# Reshaping a nanobody against a Leptonema illini ACT domain protein

The surface this nanobody covered in the models was a set of strands and a neighboring helix on an amino acid-binding ACT domain protein from Leptonema illini. It offered exposed backbone, hydrophobic side chains and scattered charges. All structures here, and all judgments of stronger, weaker or unchanged binding, came from computation rather than measurement.

Target sequence: MKSFSCTVAGDRELILEIRTPSIKEGTLYRLSAAIYSLDLDIYSGDIDTLEEDGELYSYDRFVLRTMVDGSARKLSEIGLKLGMLMEALLSDDSDPEELIRAGEKEIPRPESFFEAGVEVLFDQNTEKGETTMYLEAPDRPGLLFTVARLLFRHDVNIVSATLRSTYGGHARDLFHLQSKGKPLSAEKIEALSSFLSQFTASEN

Starting nanobody: EVQLVESGGGLVQAGGSLRLFCAASGFTIGDYYVAWLRQAPGKRREWVALIKTDGSTRYADSVKDRFTISRDNAKNTVSLQMNSLKPEDTAIYFCARVVKLLLTLWGQGTQVTVSS

In silico complex, binder last:
């Protein structure tokens, strides 16, 4: 069962709560595209995979900030647009990048984010059956989309995540990852690490 | 044999201080990034601090300005000075070596308990 709630919470804040079937891969990739396409900044987020009656679902909560000065009415209009975009993206297999182009925004390029000083570490947490990815980067619109796209393209599912904006304008994000219900293989970590190492100071 | 061994854990009252040590054998600790992580009962392991080969450091927000990671190349150790400890700092603390962005070579951990 899918549900969506977007509530105005202060001058420039929206609280987004989403429940989706977790069997649909790329949910966060699609969600982050919708958020980015409306120029919304993620102040914080919590993404969980939960179980009810033997079936898995994703429960996501975001605190979003708009860059546009606005009344509660304008914020409510943005929330309604977000809901419409999410329904469209989650209800069919349309390409999230097409959504961004339709909104006349440039597709974020990995080079633009990762060359700005991204820190990434992987922790093989075999006790939990997951691979944890720690990420710190300058907090800019499109960061989550860029990360979620990278993971999706490597057949990596985000089981849960904690997204936080730090004092000083950085994002510090924690992702718990699986591929086909298991921790990432050494080969997959190597592929991700080789790609990401181009943009970090690797000295090993 | 290549290993890391943590030490220095214990019981301390809130507001107190404790210093943890991570001793490397079989390799030169200064050639690698080294991280401290912690795991409280029933929680996922979380990153705490990182020291890079050039000596630069990074900290989780929850410990910034209270914890300091440092390296002593002569003793082949990395340490974590923990000040202004809070009950929520209670956890098993681990050090790990980083190879190609992957945290590896974990020690067995050292328990830190902060009483209120």
């Amino acid at each position: 069962m899918k549900s969506f709630s977007c509530t105005v919470a202060g001058d420039r804040e929206l609280i987004l709560e989403i429940r989706t079937p977790s069997i649909k891969e790329g949910t966060l990739y699609r969600l982050s595209a919708a958020i980015y396409s409306l120029d919304l900044d993620i102040y914080s987020g919590d993404i969980d995979t939960l179980e009810e009656d033997g079936e898995l679902y994703s429960y996501d909560r975001f605190v979003l900030r708009t860059m546009v000065d606005g009344s509660a009415r304008k914020l409510s209009e943005i929330g309604l647009k977000l809901g419409m975009l999410m329904e469209a993206l989650l209800s069919d297999d349309s390409d999230p990048e097409e959504l961004i182009r339709a909104g006349e925004k440039e597709i974020p390029r990995p080079e633009s984010f990762f060359e700005a000083g991204v820190e990434v570490l992987f922790d093989q947490n075999t006790e939990k059956g997951e691979t944890t990815m720690y990420l710190e980067a300058p907090d800019r619109p499109g960061l989550l989309f860029t990360v979620a796209r990278l993971l999706f393209r490597h057949d990596v599912n985000i089981v849960s995540a904690t997204l936080r904006s730090t004092y000083g304008g950085h994002a510090r994000d924690l992702f718990h990852l699986q591929s086909k219900g298991k921790p990432l293989s050494a080969e997959k970590i190597e592929a991700l690490s080789s790609f990401l190492s181009q943009f970090t100071a690797s000295e090993n | 044999e290549v290993q890391l061994v943590e030490s220095g854990g214990g019981l301390v009252q809130a507001g107190g201080s404790l210093r943890l040590f991570c001793a490397a054998s079989g390799f030169t600790i200064g050639d690698y990034y080294v991280a401290w992580l912690r795991q409280a009962p029933g929680k996922r392991r979380e990153w705490v601090a990182l020291i890079k080969t050039d000596g630069s450091t990074r900290y989780a927000d929850s410990v910034k300005d209270r914890f300091t990671i440092s390296r002593d190349n002569a003793k082949n150790t990395v340490s974590l000075q923990m000040n202004s400890l809070k009950p929520e700092d209670t956890a098993i603390y681990f050090c790990a070596r980083v190879v190609k962005l992957l945290l590896t070579l974990w020690g067995q951990g050292t328990q830190v308990t902060v009483s209120s």

Residues are numbered sequentially along each chain, not by an antibody scheme. Every change was made in the nanobody, and each variant was built from and compared with the best design so far.

## Val98Ile

Val98, in the binder's CDR3 loop, rested against target Leu121. Lengthening it to isoleucine was predicted to destabilize the complex, and the change was dropped. Ile98 still met Leu121, but binder Leu50 no longer did, perhaps reflecting a shift in local packing.

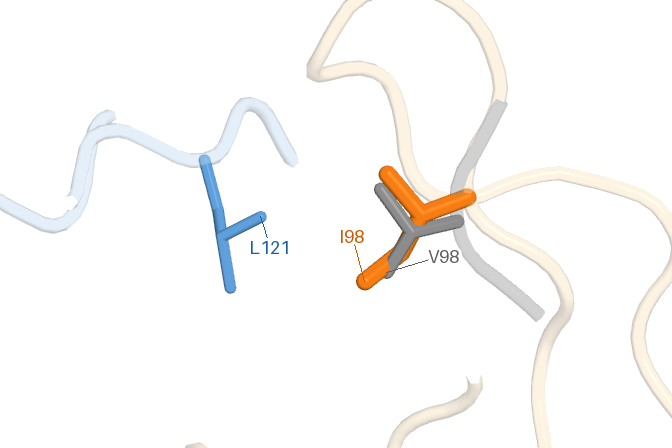
Val98Ile beside target Leu121, with the old side chain gray, the new one orange and target residues blue. Here and below, any dashes link polar atoms that lie close in one sampled model; the discussion ignores those that don't recur across predictions.

## Tyr33Ser and Leu102Ile

Tyr33 in CDR1 had no steady partner, while Leu102 in CDR3 lay against target Phe122 and Ile189. Predicted affinity stayed about level, so neither change was kept. Ser33 formed a backbone hydrogen bond with target Asn204. Ile102 held on to Ile189 but lost Phe122, so gains and losses may have balanced.

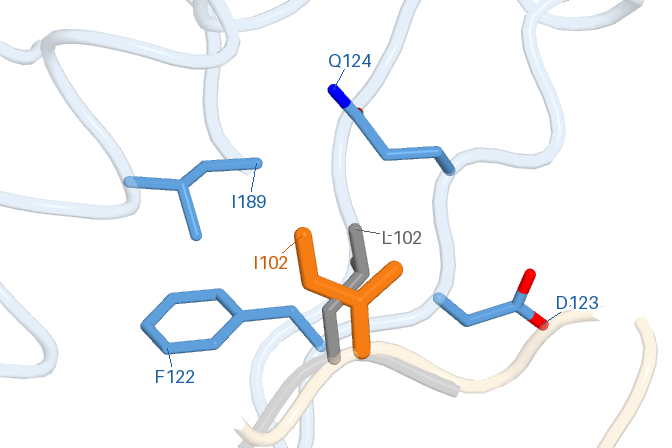
Leu102Ile near target Phe122 and Ile189.

## Lys52Arg

Lys52 in CDR2 formed a salt bridge with target Glu119. Arginine was expected to leave affinity essentially unchanged and was not adopted. The bridge survived, suggesting that either positive side chain could serve.

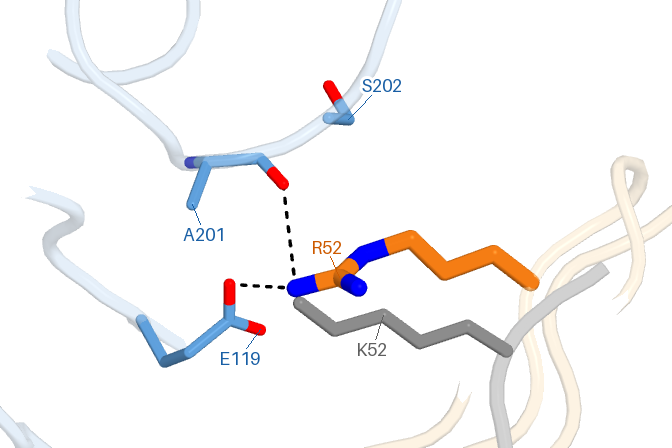
Lys52Arg near target Glu119.

## Leu102Pro

Proline replaced the CDR3 leucine that touched target Phe122 and Ile189. This was predicted to destabilize the complex severely, and no reliable binding arrangement emerged. Proline restricts the backbone and may have distorted a stretch where binder Leu101 and Leu103 hydrogen-bonded to the backbone of Phe122. Leucine stayed.

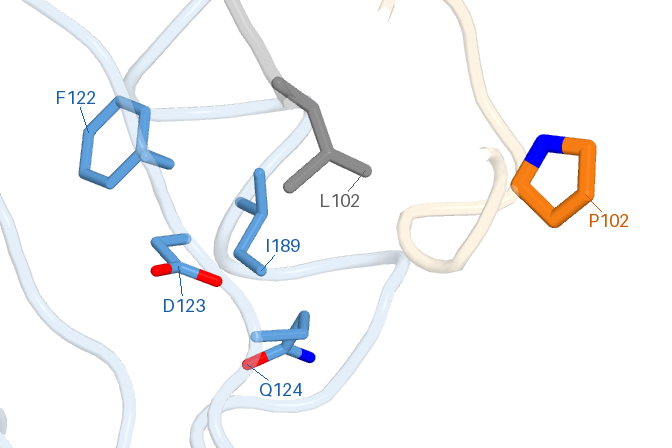
Leu102Pro, laid onto the earlier design's pose, near target Phe122 and Ile189.

## Leu102Trp

The same leucine, against target Phe122 and Ile189, next became tryptophan. Expected affinity fell sharply, ruling the variant out. Its placement on the target was uncertain, but the large ring system may simply have exceeded the available room.

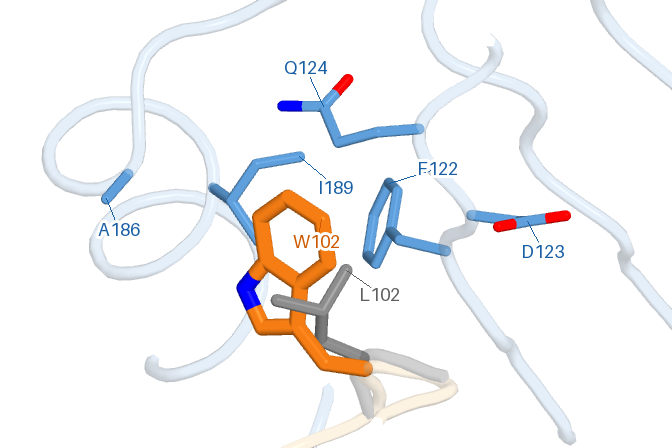
Leu102Trp near target Phe122, Ala186 and Ile189.

## Arg58His and Leu103Tyr

Arg58 in CDR2 made a salt bridge with target Glu119, and Leu103 in CDR3 touched target Phe122 and Asp123. The pair was predicted to destabilize the complex greatly and was discarded. No trustworthy model resulted. Histidine's mostly neutral ring or tyrosine's extra bulk could have been responsible.

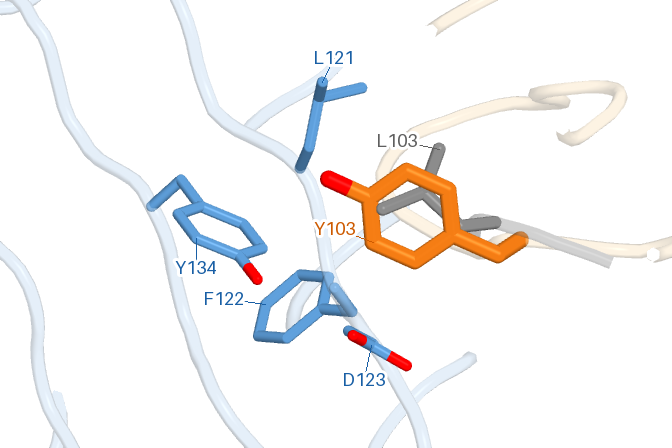
Leu103Tyr, laid onto the earlier design's pose, near target Leu121, Phe122, Asp123 and Tyr134.

## Val99Leu and Lys100Asp

In CDR3, Val99 had no steady contact, whereas Lys100 formed a salt bridge with target Glu190 and a backbone hydrogen bond with target Ser193. These changes were expected to reduce affinity and were set aside. Leu99 found no partner, and Asp100 retained only the hydrogen bond. Repulsion from Glu190 was a plausible cause, though neither change was tested alone.

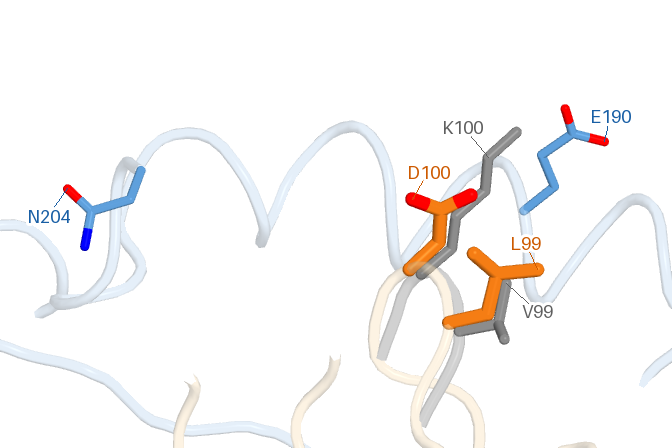
Lys100Asp and Val99Leu, with target Glu190 and Asn204.

## Thr104Asp

Thr104 in CDR3 made no lasting contact with the target. Aspartate there was predicted to stabilize the complex, and this became the best design so far. Asp104 also had no partner, and binder Leu50 lost its hold on target Leu121, so the contacts did not explain the gain.

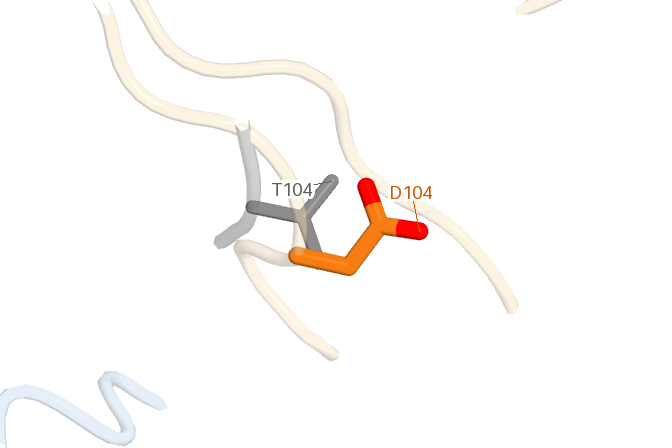
Thr104Asp, with no target residue close enough to be drawn.

## Leu101Tyr and Leu103Tyr

Binder Leu101 nestled among target Val120, Phe122, Ser193 and Leu196, while Leu103 touched target Leu121, Phe122, Asp123 and Tyr134. Tyrosine at both positions brought a large drop in expected affinity, and the leucines were retained. The binding arrangement became uncertain. Either ring might have crowded the interface and disrupted the backbone pairing with Phe122.

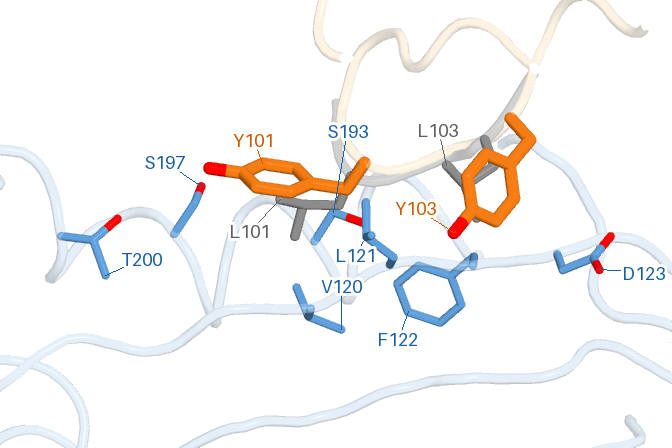
Leu101Tyr and Leu103Tyr near target Val120, Leu121, Phe122, Asp123 and Ser193.

## Tyr33Asp

Tyr33 in CDR1 now just grazed target Glu203. Changing it to aspartate was expected to enhance affinity, and the change joined Asp104 in the best design so far. Asp33 made no steady contact, leaving the reason unclear.

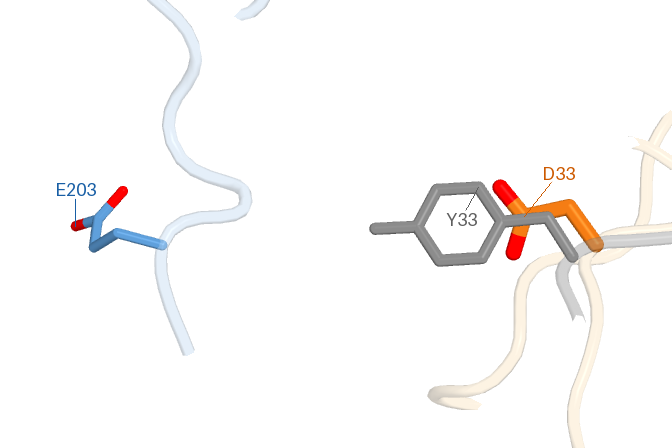
Tyr33Asp near target Glu203.

## Leu50Phe and Leu102Thr

Leu50 in CDR2 only brushed target Glu119, while Leu102 still leaned on target Phe122 and Ile189. Together the changes were predicted to destabilize the complex badly and were rejected. Phe50 reached target Leu121, but Thr102 made only faint contacts, and binder Leu101 and Leu103 lost their packing against Phe122. A smaller, polar residue may have loosened the loop, although Phe50 could have contributed.

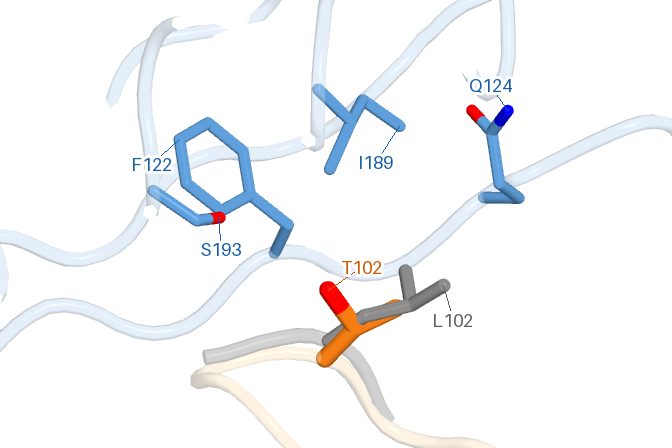
Leu102Thr near target Phe122, Ile189 and Ser193.

## Val98Ile and Val99Thr

In CDR3, Val98 touched target Leu121 and Val99 remained without a partner. This combination was predicted to stabilize the complex, and both changes were carried forward.

Ile98 stayed against Leu121, and Thr99 made no steady contact. In the binder's framework, Arg44 gained contact with target Leu174, and Trp47 with target Glu136 and Arg172, suggesting a subtle reseating. Val98Ile alone had fared worse in the starting design, so its effect may have depended on Thr99 or the aspartates added since.

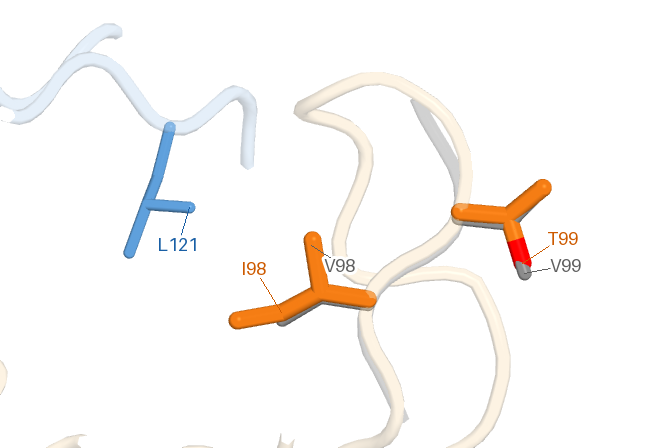
Val98Ile and Val99Thr, with target Leu121.

## Asp54Gly and Arg58Lys

In CDR2, Asp54 had no steady partner, while Arg58 formed a salt bridge with target Glu119 and a hydrogen bond to the backbone of target Gly117. Expected affinity was preserved, and the pair was not taken up. Gly54 stayed out of contact and Lys58 reproduced arginine's interactions, which probably explained the tie.

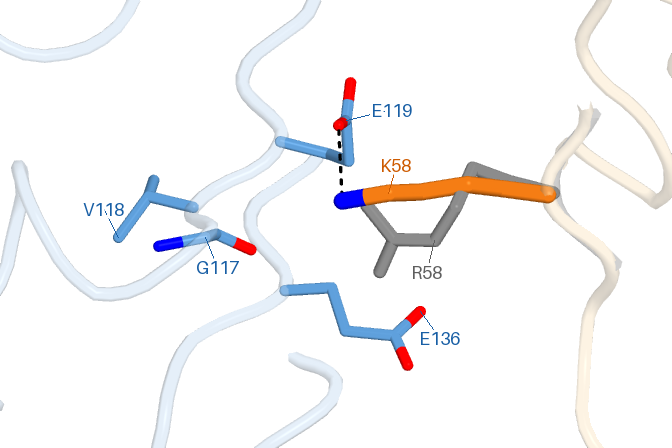
Arg58Lys near target Gly117 and Glu119.

## Lys100Tyr

Binder Lys100 still paired with target Glu190 and hydrogen-bonded through its backbone to target Ser193. Tyrosine left the predicted stability of the complex about the same, so lysine stayed. Tyr100 lost the salt bridge and only skimmed Ser193, while binder Asp61 gained a hydrogen bond to target Gly168. The bridge therefore seemed dispensable.

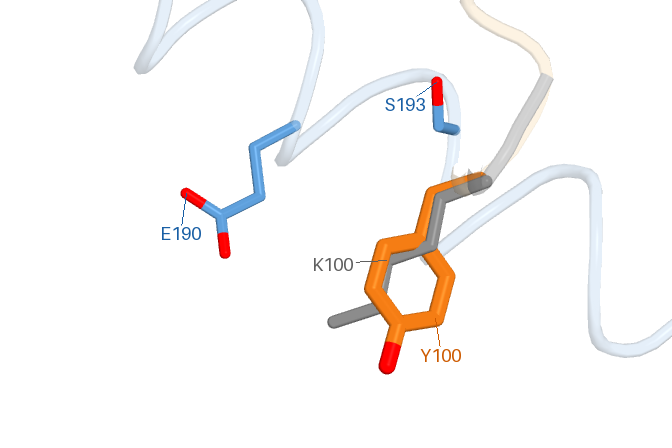
Lys100Tyr near target Glu190 and Ser193.

## Leu102Ser

Serine replaced the binder leucine lying against target Phe122 and Ile189. It was expected to reduce affinity drastically and was not kept. Ser102 scarcely reached either residue, and framework contacts rearranged. As a lone change, it suggested that this patch needed a substantial hydrophobic side chain.

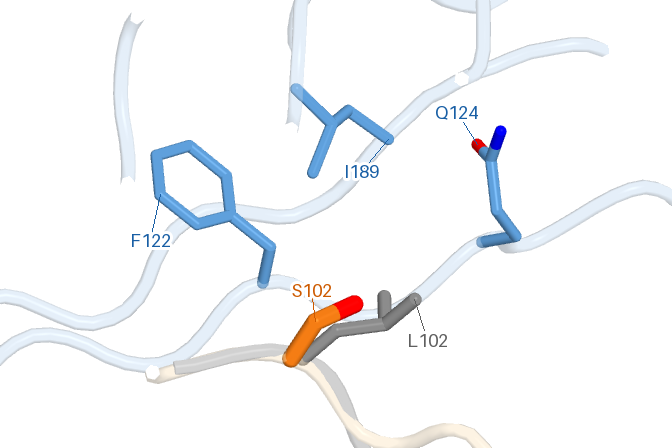
Leu102Ser near target Phe122 and Ile189.

## Lys100Arg

Arginine replaced the binder lysine that engaged target Glu190 and Ser193. The variant was predicted to leave the complex about as stable and was not adopted. Arg100 kept both interactions and added a hydrogen bond to target Ser194, which may have offered little advantage over bonding with water.

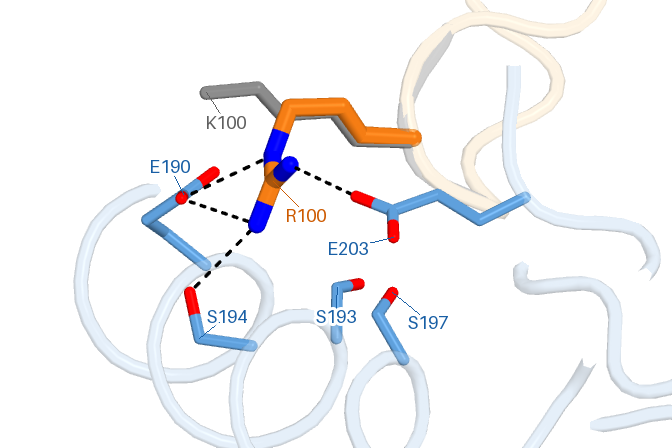
Lys100Arg near target Glu190, Ser193 and Ser194.

## The resulting design

The best design overall carried Tyr33Asp, Val98Ile, Val99Thr and Thr104Asp. It was predicted to bind far more strongly than the starting nanobody, with a confidently modelled interface.

Final nanobody: EVQLVESGGGLVQAGGSLRLFCAASGFTIGDYDVAWLRQAPGKRREWVALIKTDGSTRYADSVKDRFTISRDNAKNTVSLQMNSLKPEDTAIYFCARITKLLLDLWGQGTQVTVSS

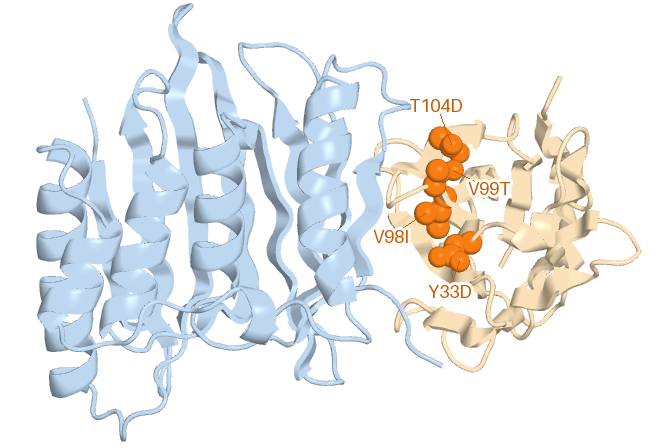
The whole final complex, with the target pale blue, the binder pale orange and side chains that differ from the start as orange spheres.

## What this target wants from a binder

The predictions favored keeping binder Leu101, Leu102 and Leu103, which covered the hydrophobic surface around target Phe122 and paired with its backbone. Position 102 appeared to need a medium-sized aliphatic side chain: isoleucine was tolerated alongside another change, while variants with proline, tryptophan, serine or threonine fared far worse. So did every combination placing tyrosine at 101 or 103.

Around this core, the models favored lysine or arginine at binder positions 52 and 58, facing target Glu119. Binder position 100 accepted lysine, arginine or tyrosine, but an acid beside target Glu190 looked best avoided. The binder's framework added untested support, with Arg45 bridging to target Asp123 and Trp47 lying against target Leu121 and Tyr134.

The predicted gains came from leaving that core intact while placing aspartate at binder positions 33 and 104, neither in steady contact with the target, and pairing Ile98 with Thr99.